# Nanobody variants against an HNH endonuclease

Target, HNH endonuclease: MLKCQICGKPADKHHIVYRSQGGVDFPLNFKYLCSEHHRGKSGPHKNRKLDLLYKVEMQQKLEKLLYKEFYTLDELVNLLQINKGMLKKLLKEYKLYKEGYRSFDVIYRLMGKKKYTEYMLQEYYDFIGNF

Starting nanobody (both chains numbered sequentially): EVQLVESGGGVVQPGGSLRLSCAASGFTIGDYIMSWVRQAPGKGPEWVSSITPDSSFTLYADSVKGRFTISRDNSKNTLYLQMNSLRPEDTALYYCAKEYLNSPPFEYSSQGTLVTVSS

Computed backbone of the complex, before any changes:
Amino acid sequence: MLKCQICGKPADKHHIVYRSQGGVDFPLNFKYLCSEHHRGKSGPHKNRKLDLLYKVEMQQKLEKLLYKEFYTLDELVNLLQINKGMLKKLLKEYKLYKEGYRSFDVIYRLMGKKKYTEYMLQEYYDFIGNF
Amino acid sequence: EVQLVESGGGVVQPGGSLRLSCAASGFTIGDYIMSWVRQAPGKGPEWVSSITPDSSFTLYADSVKGRFTISRDNSKNTLYLQMNSLRPEDTALYYCAKEYLNSPPFEYSSQGTLVTVSS
């Protein structure tokens, strides 16, 4: 039984980048959340600030994991835990260089063809330090 | 009634450390992004740090990155701020906040905890 990462109650899988947003089934795109913390008022589906925070978190984890400029397909399979056939399909429109795929392109695609930065939080999350 | 009670402030020399606590009652902190905000004498409020409900992601103002660590214990309904390598410019009244990063008199009614860093 999956346990909610916030409260320990029974959970289901939340895609940080939603499938409708181009999100992919792999571990860094998952959080395990109970009904309230997933779909309720306290969850990312009804709290836009929280949704954005989870996406910025995912972006940063991917950047830390894929710190080199290029990765081979086999390296990406191992690091991301996405099967090779799916990765080929996802990366079909991105150039394969002699050294492999460019990490920026991989991350961009896994984030649903967007880049999420801390500066995006200013629009939805009133950081007093940005007066 | 929502209550936030900060503690752990005090007087410390530059380079010292303090650990602030924020005890919440009247609501479940696990339901919210939680934040620390500070206000130095004669200045407006300054956002310090925020943490997601599951503690998986933390954010810091540039002025405190690498020196401060936010954490929470949802089972104790308590938020923490570990402050290391304190500087005179960290002198301020520190408040915790429920999702609201603005200064008082926004939606929290706490006295804060005073941190004074002086040689």

All structures and changes in binding are computed, not measured.

1. Following the binder swap L101->P, predicted binding to the target is enhanced. The leucine lies against target Y125, F127 and I128, whereas the proline meets target N47. Binder P45 leaves target I128, but new hydrogen bonds join binder E99 to target Y125 and the binder's S103 backbone to target K49. Proline may hold the loop in a shape that suits these bonds. The swap is carried forward.

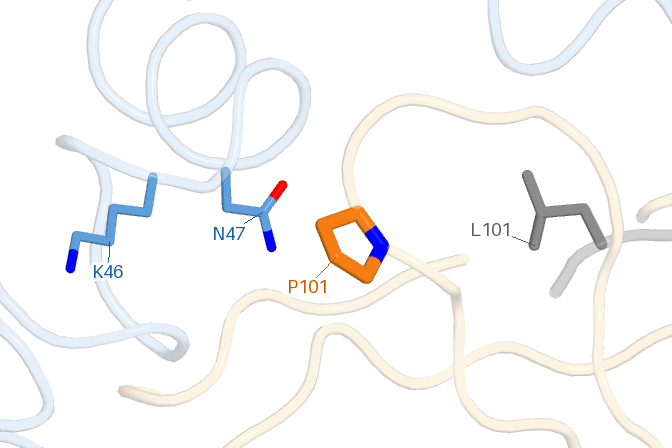
L101->P near target K46 and N47, with the old binder laid onto the new pose (old side chain gray, new orange, target residues blue). Dashes in these pictures mark polar contacts in a single prediction; only those that persist from model to model count as bonds in the text.

2. The D31->E mutant, set against the best design so far, is predicted to be a far weaker binder. Aspartate hydrogen-bonds to target H37 and rests on S42, while glutamate only grazes them, perhaps because its extra methylene misplaces the carboxylate. New contacts from binder W47 and F106 to target I128 do not compensate, and D31 stays.

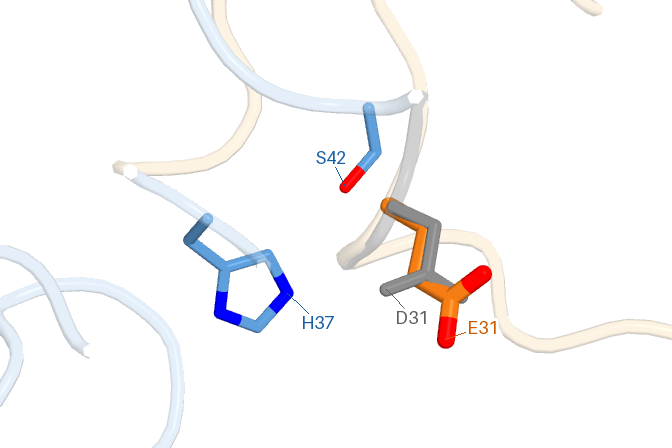
D31->E beside target H37 and S42.

3. When introduced into this binder, P53->W severely impairs modelled binding. The proline nestles against target I6 and L50, where a bulky indole may not fit. The mutant cannot be placed reliably on the target and is dropped.

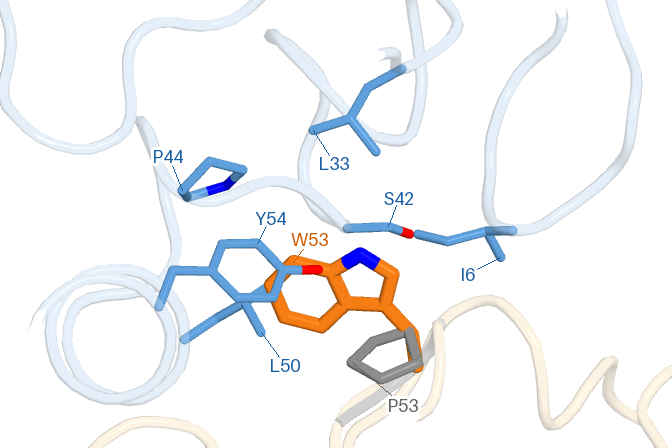
P53->W laid onto the earlier pose, among target I6, L33, L50 and Y54.

4. Following E99->K, computed binding is greatly reduced. Glutamate forms a salt bridge with target K49 and both hydrogen-bonds to and leans on target Y125. No dependable pose emerges with lysine, which would presumably face K49 with a like charge. E99 is retained.

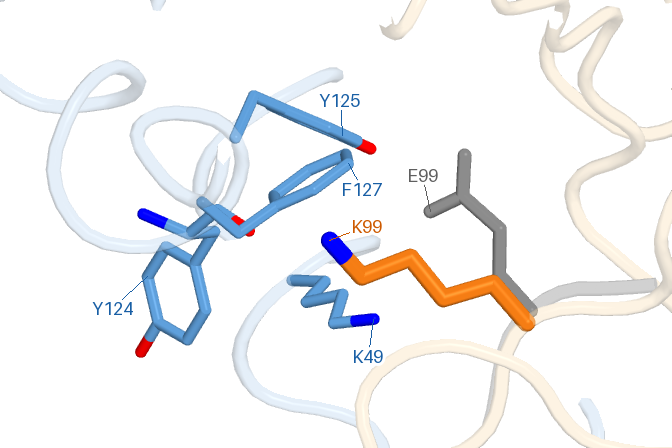
E99->K laid onto the earlier pose, near target K49 and Y125.

5. The mutant with G30->S and P53->V is expected to bind far more weakly than the best design so far. Binder G30 only brushes target I6 and H37, while P53 sits against target I6 and L50. Loss of the proline is the likelier cause, given mutant 3, but the new pose is uncertain and neither swap is isolated. Both are discarded.

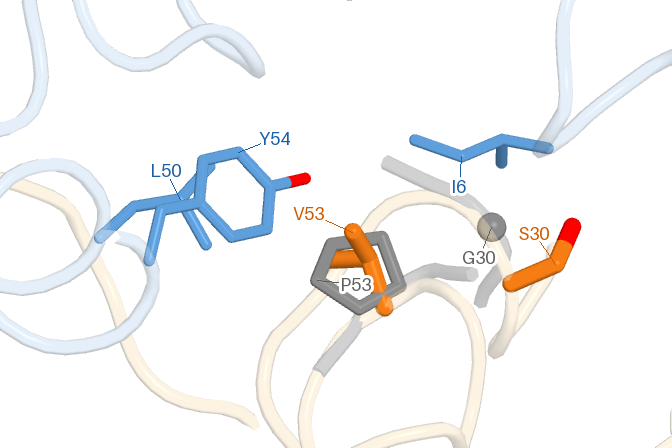
P53->V and G30->S with target I6, L50 and Y54.

6. In this binder, I33->S impairs predicted binding. Isoleucine covers target K49, L50 and L53, whereas serine hardly reaches the two leucines. Binder T52 and L59 also lose contact with target L50 and L53, respectively. This helical surface appears to need a sizeable nonpolar partner, and I33 stays.

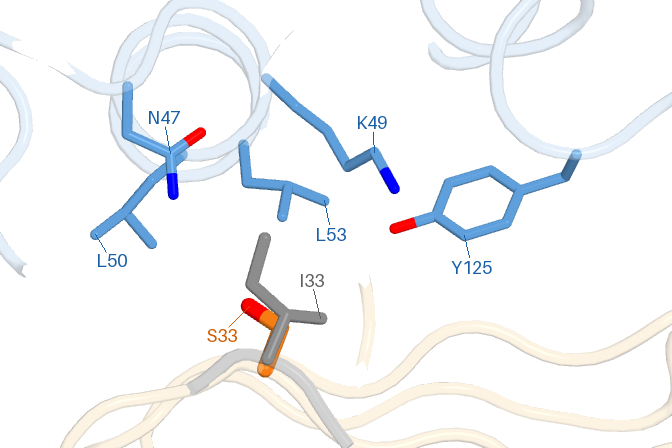
I33->S facing target K49, L50 and L53.

7. Following S103->K and P105->G, modelled binding is enhanced. Binder position 103 bonds to target K49 through its backbone both before and after. P105 has no stable target contact, and the glycine only skims target K49 and Y124. Nearby, binder P101 gains a backbone-to-backbone hydrogen bond with target K49, and binder N102 bonds to the backbone of target K46. The loop may settle into a better fit, though neither swap can be credited alone. Both are carried forward.

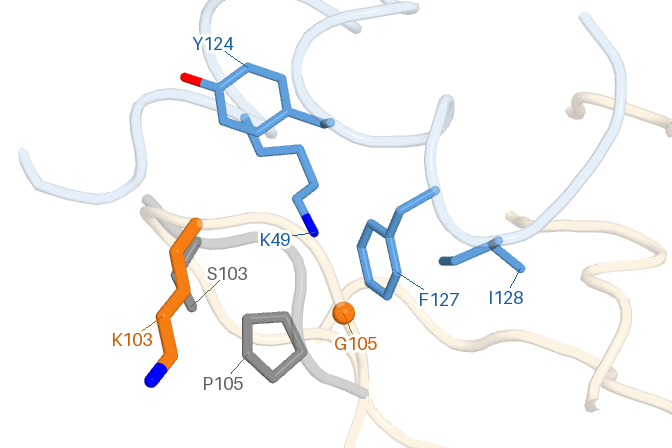
S103->K and P105->G near target K49, Y124, F127 and I128.

8. Set against the best design so far, the mutant with F57->K and P104->W is a weaker binder by prediction. Phenylalanine spans target L53, V56, E57 and Q60. Lysine gives up the first two, while hydrogen-bonding to Q60 and forming a salt bridge with target E118. Tryptophan keeps the proline's contact with target Y124 and adds F127 and I128, and binder F106 reaches target F131. These gains may be outweighed by the loss of nonpolar packing at 57 and of the backbone bond between binder P101 and target K49. Neither swap is kept.

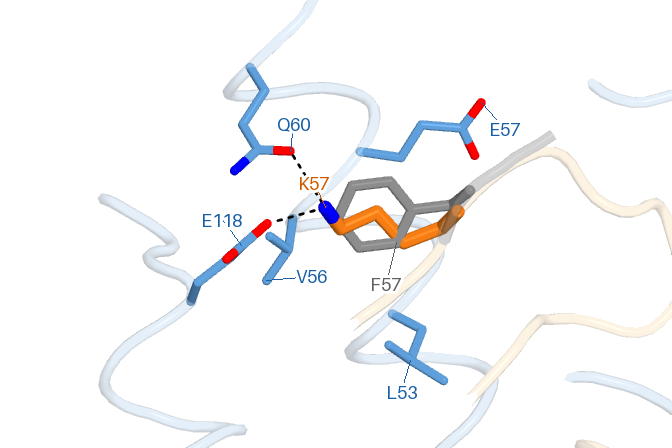
F57->K with target L53, V56, E57, Q60 and E118.

9. Introducing T52->D sharply impairs computed binding. Threonine touches target L50, L53 and Y54. Aspartate loses L50 and brings a negative charge close to target E57, while binder L59 and P104 part from target L53 and Y124. Poorer packing and repulsion probably both contribute, and T52 remains.

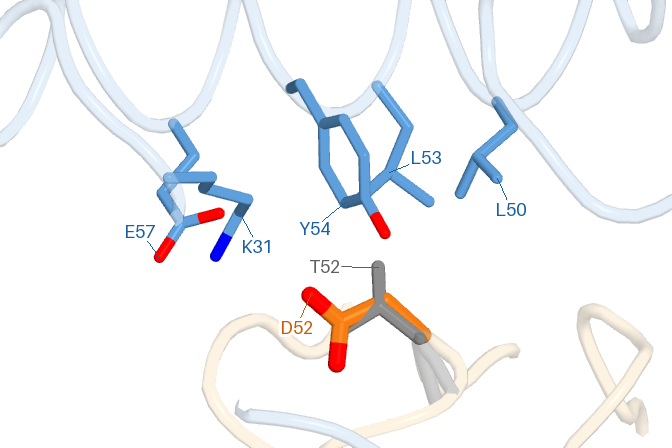
T52->D among target L50, L53, Y54 and E57.

10. Following P53->Y and E99->Y, predicted binding falls steeply, and no trustworthy pose is found. The pair removes both the proline that fits against target I6 and L50 and the charge that pairs with target K49. Either loss could plausibly suffice, and both swaps are dropped.

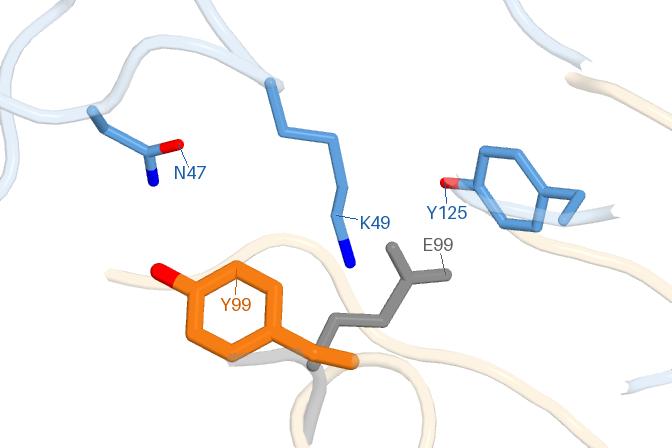
E99->Y laid onto the earlier pose, near target N47, K49 and Y125.

11. The E99->W mutant is modelled as a much weaker binder than the best design so far. Tryptophan lies against target K49 and Y125 but makes neither the salt bridge nor the hydrogen bond of glutamate, and binder P101 loses its backbone bond to K49. Bulk seems a poor substitute for these polar links, and E99 stays.

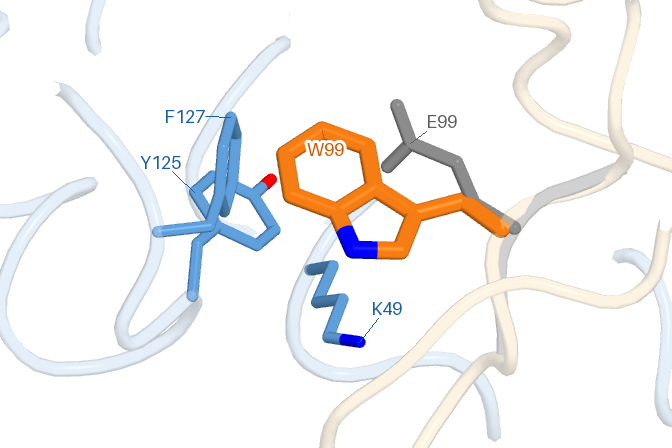
E99->W beside target K49, Y125 and F127.

12. When introduced together, D54->R and S56->T greatly impair predicted binding. Binder D54 touches target Q5 and forms a salt bridge with target K31, while binder S56 hydrogen-bonds to target K31 and E57. Replacing an acid with a base next to K31 is a plausible cause, but the mutant has no reliable pose and the two effects cannot be separated. Neither swap is kept.

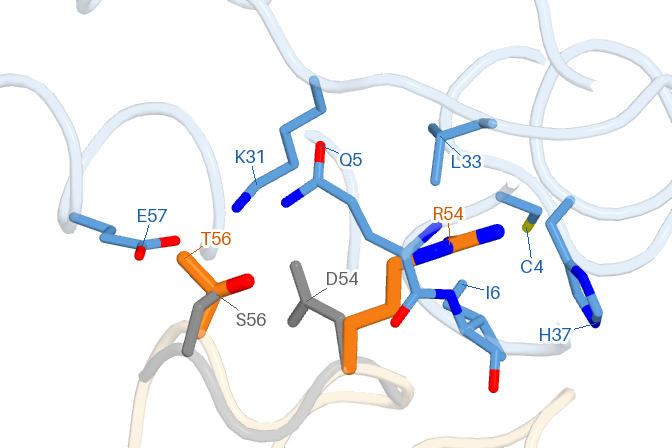
D54->R and S56->T laid onto the earlier pose, near target Q5, K31 and E57.

13. Following P53->I and F57->N, expected binding is much reduced, and the binder's placement becomes uncertain. The original residues cover two largely nonpolar patches, target I6 and L50 for the proline and target L53 and V56 for the phenylalanine. Both patches may suffer, and the mutant is set aside.

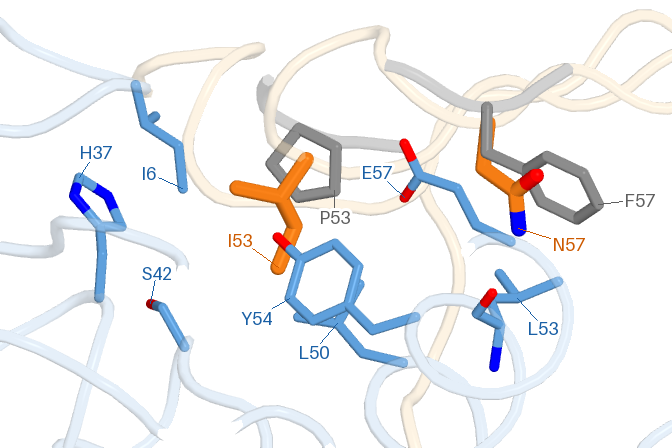
F57->N and P53->I laid onto the earlier pose, with target I6, L50, L53 and E57.

14. The K103->T mutant is predicted to bind about as well as the best design so far. Both residues hydrogen-bond to target K49 through the backbone, which probably explains why the side chain matters little. K103 is kept.

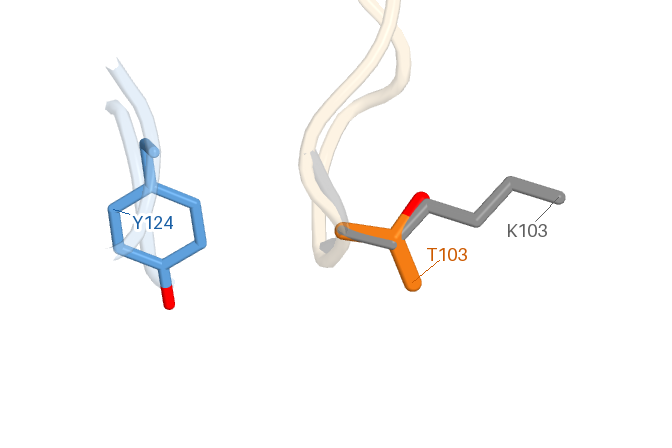
K103->T near target Y124.

15. In this binder, S56->E has essentially no effect on computed binding. The serine's hydrogen bonds to target K31 and E57 disappear, and both the new glutamate and binder D54 lie near the like charge of E57. These contacts do not explain the neutral result. S56 remains.

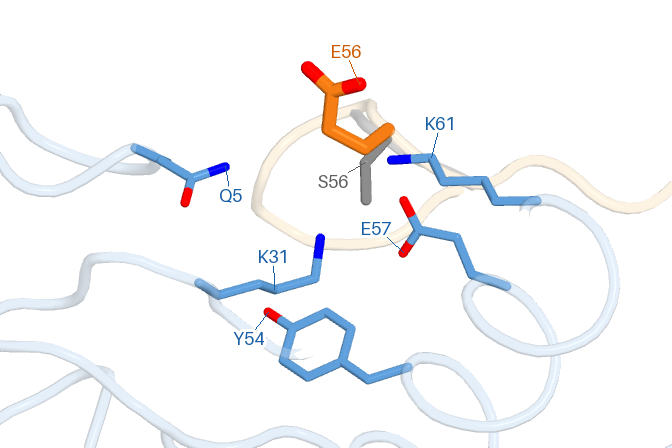
S56->E with target K31, E57 and K61.

16. Following D54->Y, modelled binding is greatly reduced. Tyrosine keeps the contact with target Q5 and adds I6, but forfeits the salt bridge to target K31. Binder S56 also loses its bond to K31, and binder D31 and T52 slip off target S42 and Y54. The aspartate appears to anchor this region, and it stays.

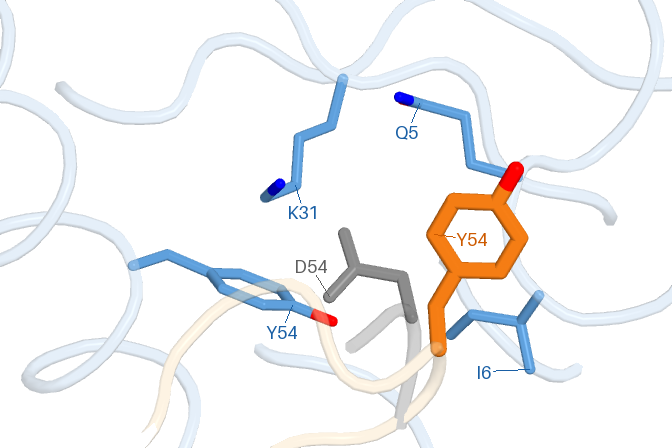
D54->Y beside target Q5, I6, K31 and Y54.

17. The E99->M mutant, compared with the best design so far, is predicted to be a weaker binder. Methionine touches target K49 without a salt bridge and no longer engages target Y125. Binder D54 gains target I6, while binder P104 loses target Y124. Every replacement tried at 99 lacks the carboxylate, which is the likely common cost. E99 is retained.

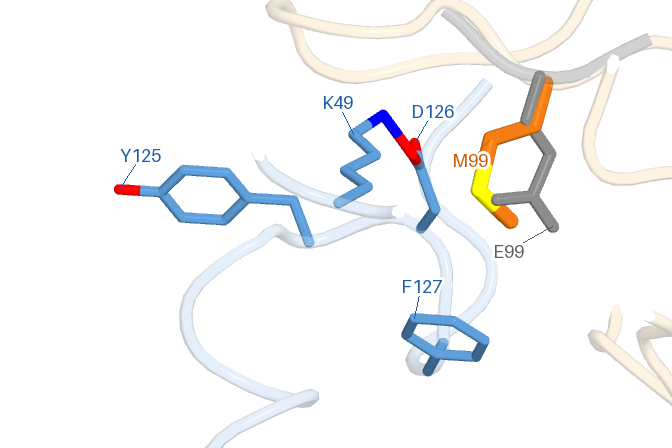
E99->M near target K49 and Y125.

18. Introducing T52->P with P104->G severely impairs predicted binding. Of the threonine's contacts with target L50, L53 and Y54, proline keeps only L53, and glycine scarcely reaches target Y124, on which P104 rests. Binder I33 loses target L53, although the binder's G30 backbone gains a bond to target H37. Thinner packing at either site could be responsible, and both swaps are discarded.

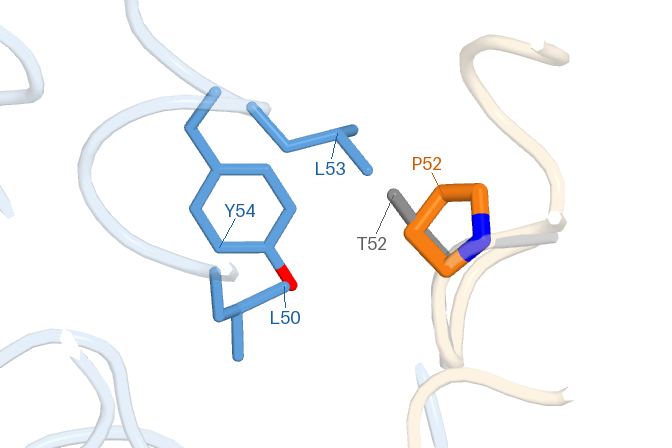
T52->P facing target L50, L53 and Y54.

The best design overall is mutant 7, which carries L101->P, S103->K and P105->G. It is predicted to bind far better than the start, with a confidently modelled interface.

Final sequence: EVQLVESGGGVVQPGGSLRLSCAASGFTIGDYIMSWVRQAPGKGPEWVSSITPDSSFTLYADSVKGRFTISRDNSKNTLYLQMNSLRPEDTALYYCAKEYPNKPGFEYSSQGTLVTVSS

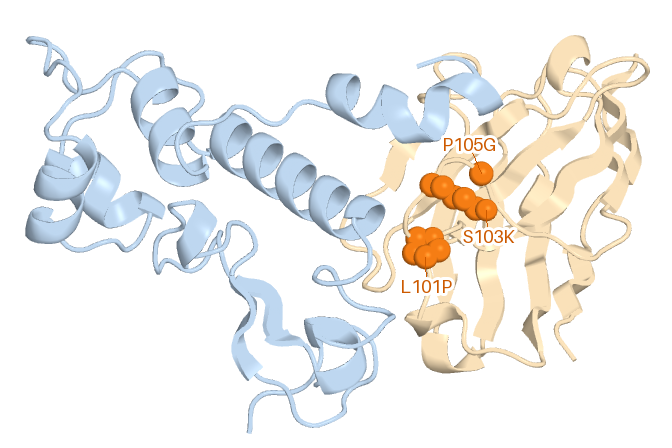
The final complex, with the target pale blue, the binder pale orange and the side chains that differ from the start as orange spheres.

The predictions favor a binder that covers the target's helical face around L50, L53 and V56, together with nearby I6, using uncharged, well-fitting side chains: a nonpolar isoleucine at 33, threonine at 52, a compact proline at 53 and probably an aromatic ring at 57. Around this patch they favor acids, with binder D54 paired to target K31, binder E99 to target K49 and Y125, and the short binder D31 to target H37. The binder loop from 100 to 103 holds target K46 to K49 largely through hydrogen bonds involving the backbone, and does best with proline at 101 in a design that also has glycine at 105. Binder position 103 accepts lysine or threonine, and 56 accepts serine or glutamate. The predictions disfavor removing the acid at 54 or 99, lengthening it at 31, adding one at 52, shrinking 33 to a small polar residue, or replacing the proline at 53.